Engineer: The target is an ArpU-family phage transcriptional regulator from Lactobacillus, possibly just one domain: MYYLKEFEHWDRKKTAANVQQFLTNDFPIIMSRADKQITDITSPQLNSIPSHTNGNSQEKKVLDHINYVAVFLCVADTYAHMSNDGMKYREIIKLLCLYKLDRNTVSNRLGIDTSTLDKRKVGALCEFANRFEVQKKRREHQVDWIPNFRVPK

The starting design is an antibody Fv: VH: EVQLLESGGGVVQPGGSLRLSCAASGFTFSDNDMNWVRQAPGRGLEWVSAIRVRRNKTYYADSVKGRFTISRDNSKNTLYLQMNSLRAEDTAVYYCAKEHYVKGSQVRLLSFAYWGQGTLVTVSS VL: DIVMTQSPLSLPVTPGEPASISCRSSQSVQLSKYVNFLDWYLQKPGQSPQLLIYLASIRFSGVPDRFSGSGSGTDFTLKISRVEAEDVGVYYCMQSLELPLTFGQGTRLEIK

Modelled complex:
Amino acid sequence: MYYLKEFEHWDRKKTAANVQQFLTNDFPIIMSRADKQITDITSPQLNSIPSHTNGNSQEKKVLDHINYVAVFLCVADTYAHMSNDGMKYREIIKLLCLYKLDRNTVSNRLGIDTSTLDKRKVGALCEFANRFEVQKKRREHQVDWIPNFRVPK
Amino acid sequence: EVQLLESGGGVVQPGGSLRLSCAASGFTFSDNDMNWVRQAPGRGLEWVSAIRVRRNKTYYADSVKGRFTISRDNSKNTLYLQMNSLRAEDTAVYYCAKEHYVKGSQVRLLSFAYWGQGTLVTVSS
Amino acid sequence: DIVMTQSPLSLPVTPGEPASISCRSSQSVQLSKYVNFLDWYLQKPGQSPQLLIYLASIRFSGVPDRFSGSGSGTDFTLKISRVEAEDVGVYYCMQSLELPLTFGQGTRLEIK
């Protein structure tokens, strides 16, 4: 009902392209500025060692860092909540978008032809966009600007 | 000099309504996120509500959601709290608070840099 | 809701001596390795609260350098290196990582 209406309002190909461009081109910079690595998403550690920040650090530098961390966490939490059933959407995001393996390598690893992979990739990127909105809403009280991937028809 | 001046407190019976006002001066009111925080007599502090500049997005503590409405009038530099269906547990001093604002930042710290003097609301039968 | 627990609840201090107040949260208020959403406020007798420390360790403008904040994750400390008479009041910690924003129950600092 509402779920079907929401899918009817969004351009799947353009939405998928926005997510892919972001994960490929923008997100590596965001990770670097958040002091994060891909393994913090795909193999998250259960423990973290607390660290003490400088009590008189530059305020603006800390605020900019917070912005990058918030966007990083939106991506990390979106990935963690993605489905990984028979369509392997989370695995496709990991291999194609985060580790950036070539299409043929991923096709062979998943045991599907490249035409099937292309269709599943669009589905995975669209699911990412939809789940990202949930993570975005959790953090919008702290940060004004978080990417918007979904494109109206 | 930043100044926040609350008014509109008073004594009201359970189920009644009050509207609190907070007159602001000494800063660009339209650029600043604003909050209400309350303190029951002899008790600690409790966050009540926030209103953000961007799209006037509002947030409420669960204890007041559906009963209280935060709003602002930028032309009058005034923050409001409309309190309906008041209960005895709403008895408190109500503070208007201005968040720490860093120009050009897209981060909202929700750190209350400036507070008004407070206005007392007493709900008693 | 993230519960903030302070200790001690009452802290008598001789002027000129150091003071230390602890705040513990029921969940981590740490956003990153470097960032903790933890504030400290002082409410002097008969006054409104005032911000002392935000982001766990950054002093707000005009706050004397005898006040310092430290800690991460779930454990935080406010220190006053040499207590002065004007420091009397109730100290509150607050987390701002998640809504609803929540305060500790307060620590009353008194001159003995």

How does it sit?

Analyst: The structures and binding effects here all come from computation, not experiment. Numbering is sequential along the heavy chain (HC), light chain (LC) and target. HC CDR3 and LC CDR1 cover the target helix from Glu59 to Leu73, with LC CDR1 also reaching target Asp35. HC CDR2, HC CDR3 and LC CDR3 hold target Glu140 through Asp144.

Engineer: HC Leu110 grazes target His141, and LC Leu31 rests on target Ile66, Val69 and Leu73. Do HC p.Leu110Lys and LC p.Leu31Tyr reduce binding?

Analyst: No, predicted binding increases, making this the template, our best so far. Lys110 still only grazes the target. Tyr31 keeps Ile66 and Val69 and hydrogen-bonds to the backbone of Ile66 and Ala70. That anchoring may explain the gain, though the mutations come together.

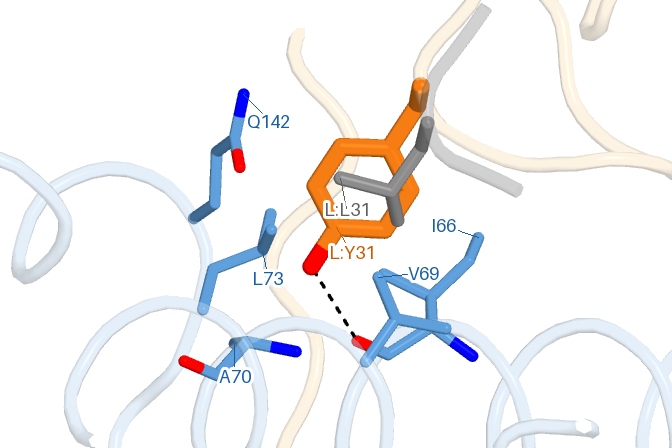
LC p.Leu31Tyr near target Ile66, Val69 and Ala70, with the old side chain gray, the new orange and target residues blue. Only one of the repeated predictions is pictured each time, with dashes for its possible hydrogen bonds; the discussion ignores those that don't recur across predictions.

Engineer: HC His100 hydrogen-bonds to target Glu59, while the backbones of HC Gln106 and LC Leu97 bind target Asp144 and Gln142. With HC p.His100Tyr and p.Gln106Arg, plus LC p.Tyr31Leu and p.Leu97Tyr, does the variant hold on as well?

Analyst: No, it is predicted to hold less well. Those three hydrogen bonds survive, but Leu31 cannot make tyrosine's, and LC Ser32 loses target His65. A looser LC CDR1 may be responsible.

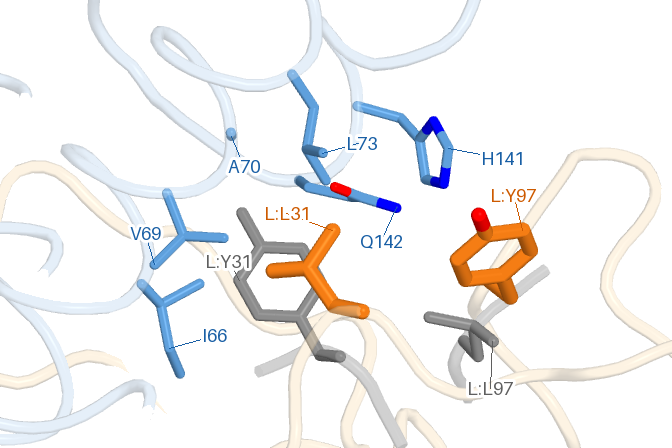
LC p.Tyr31Leu and p.Leu97Tyr with target Ile66, Val69, His141 and Gln142.

Engineer: HC Arg52 binds target Glu140 and Asp144. Beside LC Tyr31, Ser32 and Tyr34 hydrogen-bond to target His65 and Asp35. What happens with HC p.Arg52Ile and LC p.Tyr31Glu, p.Ser32Arg and p.Tyr34Asp?

Analyst: Predicted binding falls sharply. No reliable pose emerges, so I can only suspect that acids suit neither the hydrophobic helix face nor target Asp35.

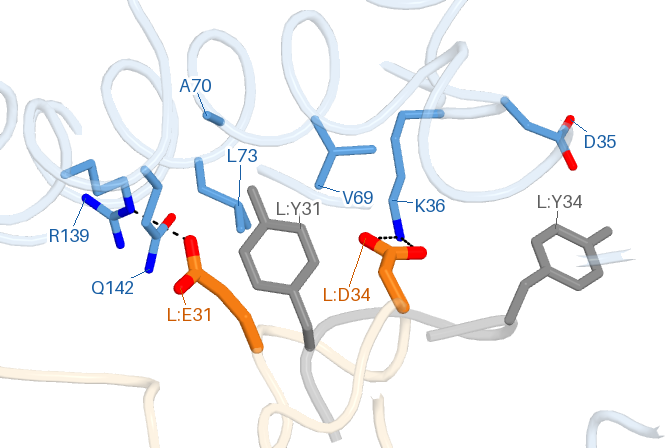
LC p.Tyr31Glu and p.Tyr34Asp with target Asp35, Val69 and Leu73.

Engineer: HC Arg52 and Gln106 both hold target Asp144, while LC Ile58 has no stable contact. Do HC p.Arg52Leu and p.Gln106Arg with LC p.Ile58Gln reduce binding?

Analyst: No, modelled binding improves, and this becomes the template. Leu52 packs against target Glu140 and His141. Arg106 keeps the backbone bond and lies against target Asn67 and Trp145, while Gln58 brushes the loop around target Gly55. The added packing may outweigh the lost salt bridge.

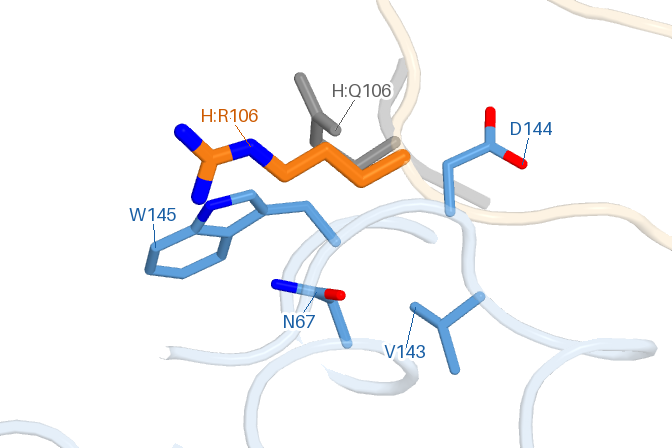
HC p.Gln106Arg with target Asn67, Asp144 and Trp145.

Engineer: HC Leu52 and LC Tyr31 make those close contacts, while HC Lys110 and LC Gln58 only skim the target. Does binding survive HC p.Leu52Ile and p.Lys110Leu with LC p.Tyr31Leu and p.Gln58Lys?

Analyst: No, it is predicted to be far weaker. Ile52 loses steady contact, perhaps through its different branching, and Leu31 packs without hydrogen bonds. Both could contribute. The other two remain marginal.

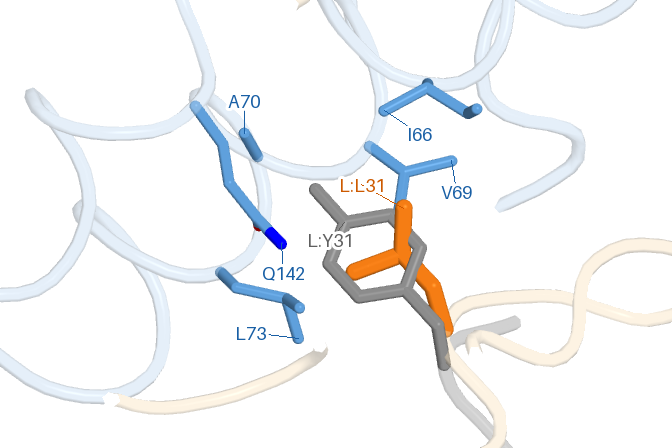
LC p.Tyr31Leu with target Ile66, Val69, Ala70 and Leu73.

Engineer: HC His100 and LC framework Tyr54 both hydrogen-bond to target Glu59. What happens with HC p.His100Arg and LC p.Tyr54Lys?

Analyst: Binding likely goes down. Both form salt bridges with Glu59, but packing elsewhere loosens, including on target Ile66. Two cations may be too many for one carboxylate, or the tyrosine ring may be missed.

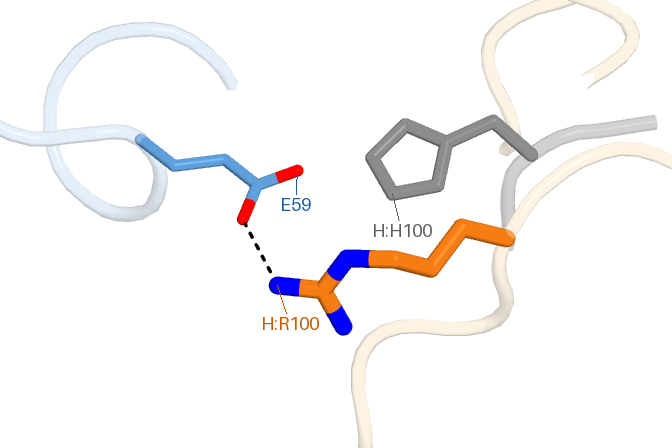
HC p.His100Arg beside target Glu59.

Engineer: LC Tyr34 contacts target Asp35 and His65, and LC Phe37 covers target Ile66. Do LC p.Tyr34Arg and p.Phe37Lys reduce binding?

Analyst: No, predicted binding roughly holds, and the template stays. Arg34 forms a salt bridge with Asp35 and hydrogen-bonds to His65. However, LC Lys33 loses its own bridge to Asp35, and Lys37 leaves Ile66. Gains and losses probably cancel.

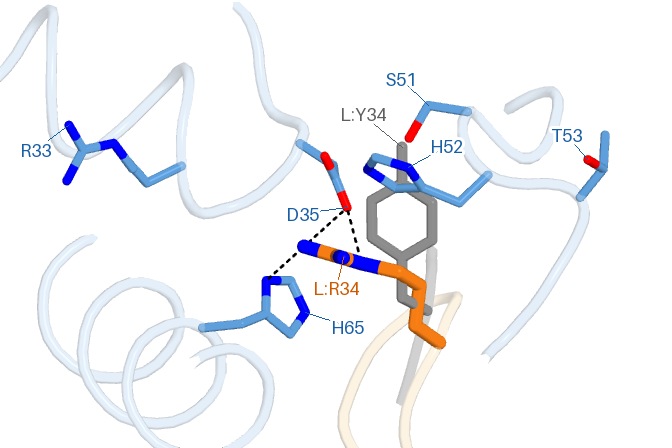
LC p.Tyr34Arg with target Asp35 and His65.

Engineer: LC Gln30 lies against target Pro50, and LC Tyr34 bonds to target Asp35. With LC p.Gln30Glu and p.Tyr34Asp, does the variant hold on as well?

Analyst: No, the computed hold is much weaker. Glu30 loses Pro50, and Asp34 merely brushes target Thr53. A short acid probably cannot span the gap and is repelled by Asp35.

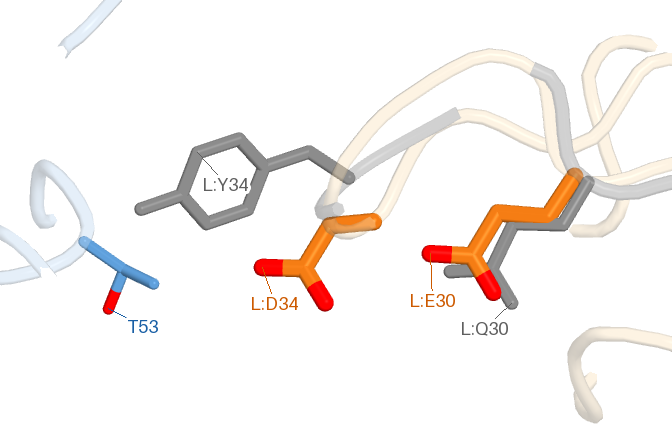
LC p.Tyr34Asp and p.Gln30Glu near target Thr53, with the old binder overlaid on the new pose.

Engineer: HC Asp33 grazes target His141, and LC Ser57 the loop around target Asn54. LC Gln30 and Tyr31 meet Pro50 and the helix. What happens with HC p.Asp33Gln and LC p.Gln30Leu, p.Tyr31Phe and p.Ser57Arg?

Analyst: Binding likely drops. Gln33 stays peripheral, Leu30 keeps Pro50, and Arg57 finds no steady partner. Phe31 preserves the packing but loses the hydrogen bonds, suggesting that tyrosine's hydroxyl matters, though it isn't tested alone.

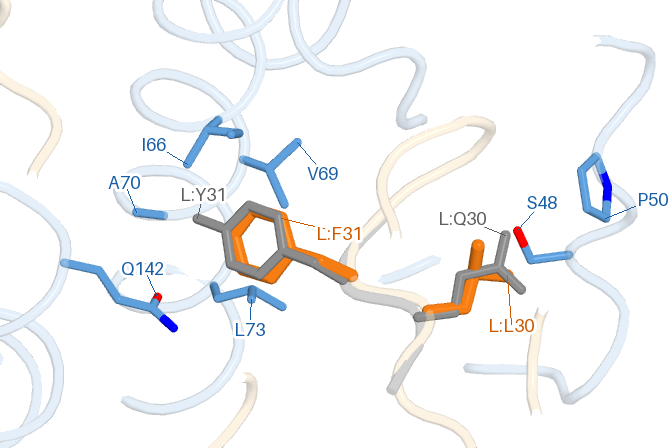
LC p.Tyr31Phe and p.Gln30Leu with target Pro50, Ile66, Val69 and Ala70.

Engineer: HC Tyr59 packs against target His141, and HC Arg108 binds target Gln142 and Asp144. LC Arg59 has no steady contact, and LC Ser96 grazes Gln142. Do HC p.Tyr59His and p.Arg108Tyr with LC p.Arg59Ser and p.Ser96Val reduce binding?

Analyst: Yes, the prediction is weaker. Tyr108 keeps the backbone bond to Gln142 but cannot form the Asp144 salt bridge, and His59 hardly reaches His141. These are likelier causes than the LC mutations, whose contacts don't change.

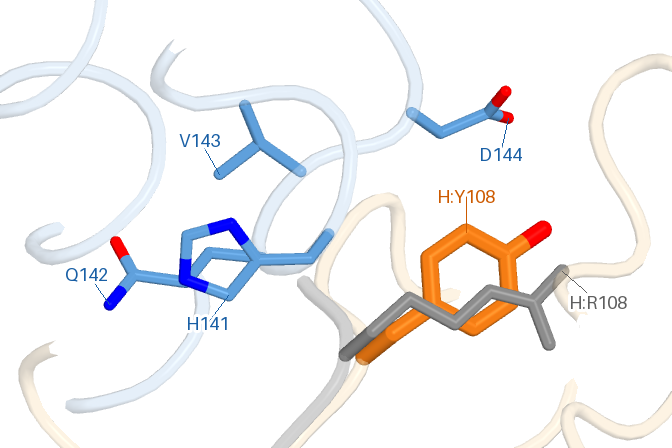
HC p.Arg108Tyr with target Gln142 and Asp144.

Engineer: LC Tyr34 and Leu97 hydrogen-bond to target Asp35 and Gln142, while LC Ser57 and Gln58 skim the loop around target Gly55. Is the hold as good with LC p.Tyr34Phe, p.Ser57Ile, p.Gln58Glu and p.Leu97Glu?

Analyst: No, it is expected to weaken. All four make only glancing contact, and both hydrogen bonds disappear. Position 34 seems to need a donor for Asp35, which phenylalanine lacks.

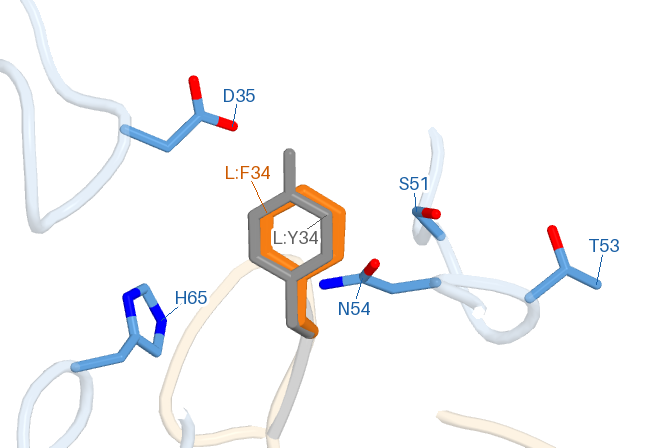
LC p.Tyr34Phe with target Asp35, Ser51 and His65.

Engineer: HC Leu109 rests on target Leu63, and LC Tyr31 and Tyr34 anchor to the helix and Asp35. What happens with HC p.Leu109Ile and LC p.Tyr31Glu and p.Tyr34Asp?

Analyst: Binding likely falls steeply. Ile109 keeps Leu63. Glu31 gains a salt bridge with target Arg139 but loses the helix backbone bonds, and Asp34 leaves Asp35 and His65 for Thr53. One bridge apparently cannot replace two anchors.

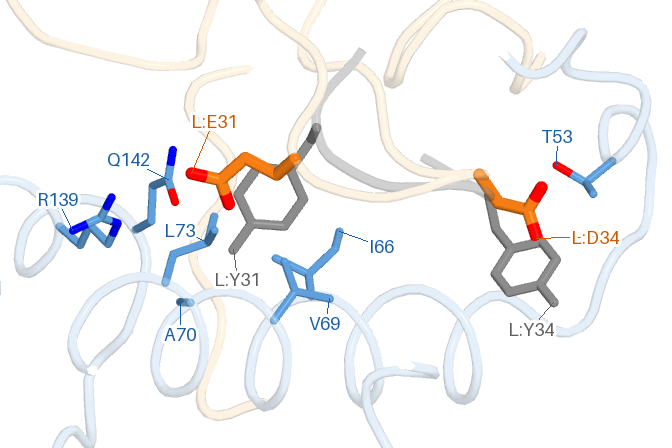
LC p.Tyr31Glu and p.Tyr34Asp with target Thr53, Val69, Leu73 and Arg139.

Engineer: HC His100 and LC Tyr54 share target Glu59, HC Arg106 contacts target Asn67, Asp144 and Trp145, and LC Lys33 pairs with target Asp35. Do HC p.His100Tyr and p.Arg106Trp with LC p.Lys33His and p.Tyr54Asn reduce binding?

Analyst: Yes, greatly, in the prediction. Tyr100 keeps Glu59, but Asn54 loses it, His33 gives up the salt bridge, and Trp106 loses Asn67. Weakening several sites at once probably adds up.

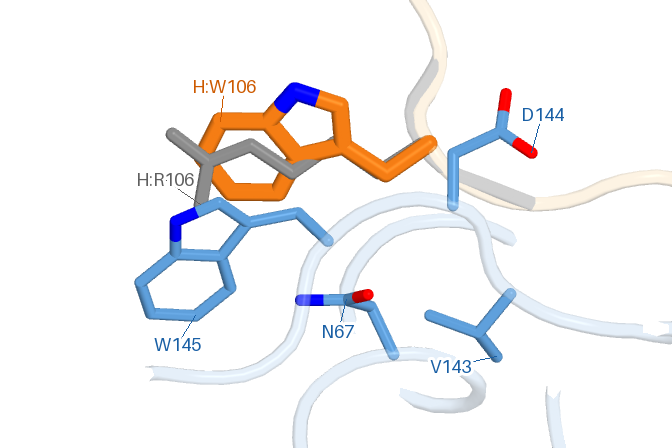
HC p.Arg106Trp with target Asn67, Asp144 and Trp145.

Engineer: Take HC Arg106, with those same contacts, and LC Tyr31, bonded to the helix. Does a variant with HC p.Arg106Tyr and LC p.Tyr31Leu hold on as well?

Analyst: No, its modelled hold is weaker. Tyr106 keeps Asp144 and Trp145 but loses Asn67, and Leu31 again packs without hydrogen bonds. Either could be the cause.

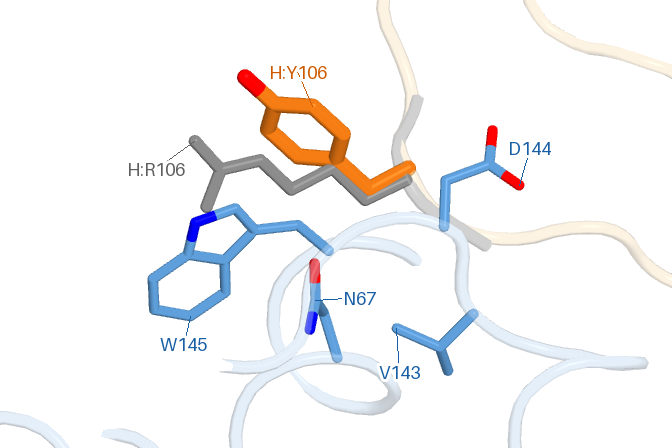
HC p.Arg106Tyr with target Asn67, Asp144 and Trp145.

Engineer: HC His100 hydrogen-bonds to target Glu59, whereas HC Tyr101, HC Phe112 and LC Leu99 have no steady contact in the template. What happens with HC p.His100Arg, p.Tyr101Phe and p.Phe112Leu plus LC p.Leu99Phe?

Analyst: Binding likely goes up, and this becomes the template. Arg100 forms a salt bridge with Glu59, this time with LC Tyr54 intact. Phe99 packs against target His141, and HC Arg54 and Arg55 gain bridges to target Asp144. These plausibly help, while contacts reveal no role for Phe101 or Leu112.

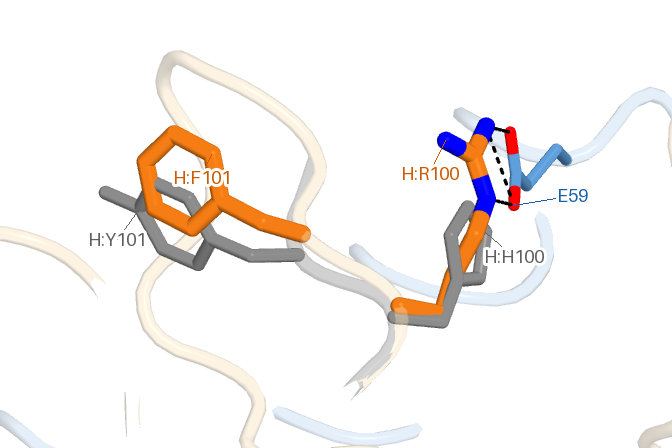
HC p.His100Arg and p.Tyr101Phe with target Glu59.

Engineer: Which design is best overall?

Analyst: That last template, predicted to bind far better than the start, with a moderately confident interface. It carries HC p.Arg52Leu, p.His100Arg, p.Tyr101Phe, p.Gln106Arg, p.Leu110Lys and p.Phe112Leu, and LC p.Leu31Tyr, p.Ile58Gln and p.Leu99Phe: VH: EVQLLESGGGVVQPGGSLRLSCAASGFTFSDNDMNWVRQAPGRGLEWVSAILVRRNKTYYADSVKGRFTISRDNSKNTLYLQMNSLRAEDTAVYYCAKERFVKGSRVRLKSLAYWGQGTLVTVSS VL: DIVMTQSPLSLPVTPGEPASISCRSSQSVQYSKYVNFLDWYLQKPGQSPQLLIYLASQRFSGVPDRFSGSGSGTDFTLKISRVEAEDVGVYYCMQSLEFPLTFGQGTRLEIK

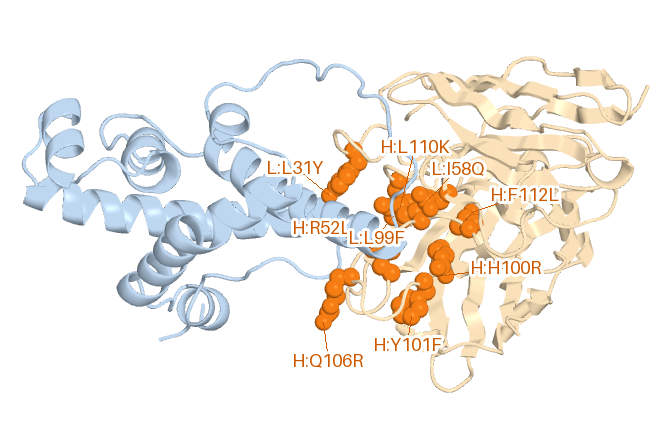
The final complex, with the target pale blue, the binder pale orange and side chains that differ from the start as orange spheres.

Engineer: What does this target want from a binder?

Analyst: The predictions favor hydrophobic cover on its helix, flanked by cations and hydrogen-bond donors. HC Val102, Val107 and Leu109 and LC Val35 and Phe37 cover target Leu63 and Ile66, while LC Tyr31 both packs and bonds to the helix backbone. Target Asp35 suits LC Lys33 and a long donor at LC 34, tyrosine or possibly arginine. Target Glu59 suits HC Arg100 with LC Tyr54. Target Asp144 draws arginines at HC 54, 55, 106 and 108, and target His141 takes packing from HC Leu52 and LC Phe99.

The predictions argue against acids at LC 31 and 34, removing either tyrosine's hydroxyl, replacing LC Tyr54, isoleucine at HC 52, and aromatics in place of HC Arg106 or Arg108. Every variant combines mutations, so each preference remains an inference.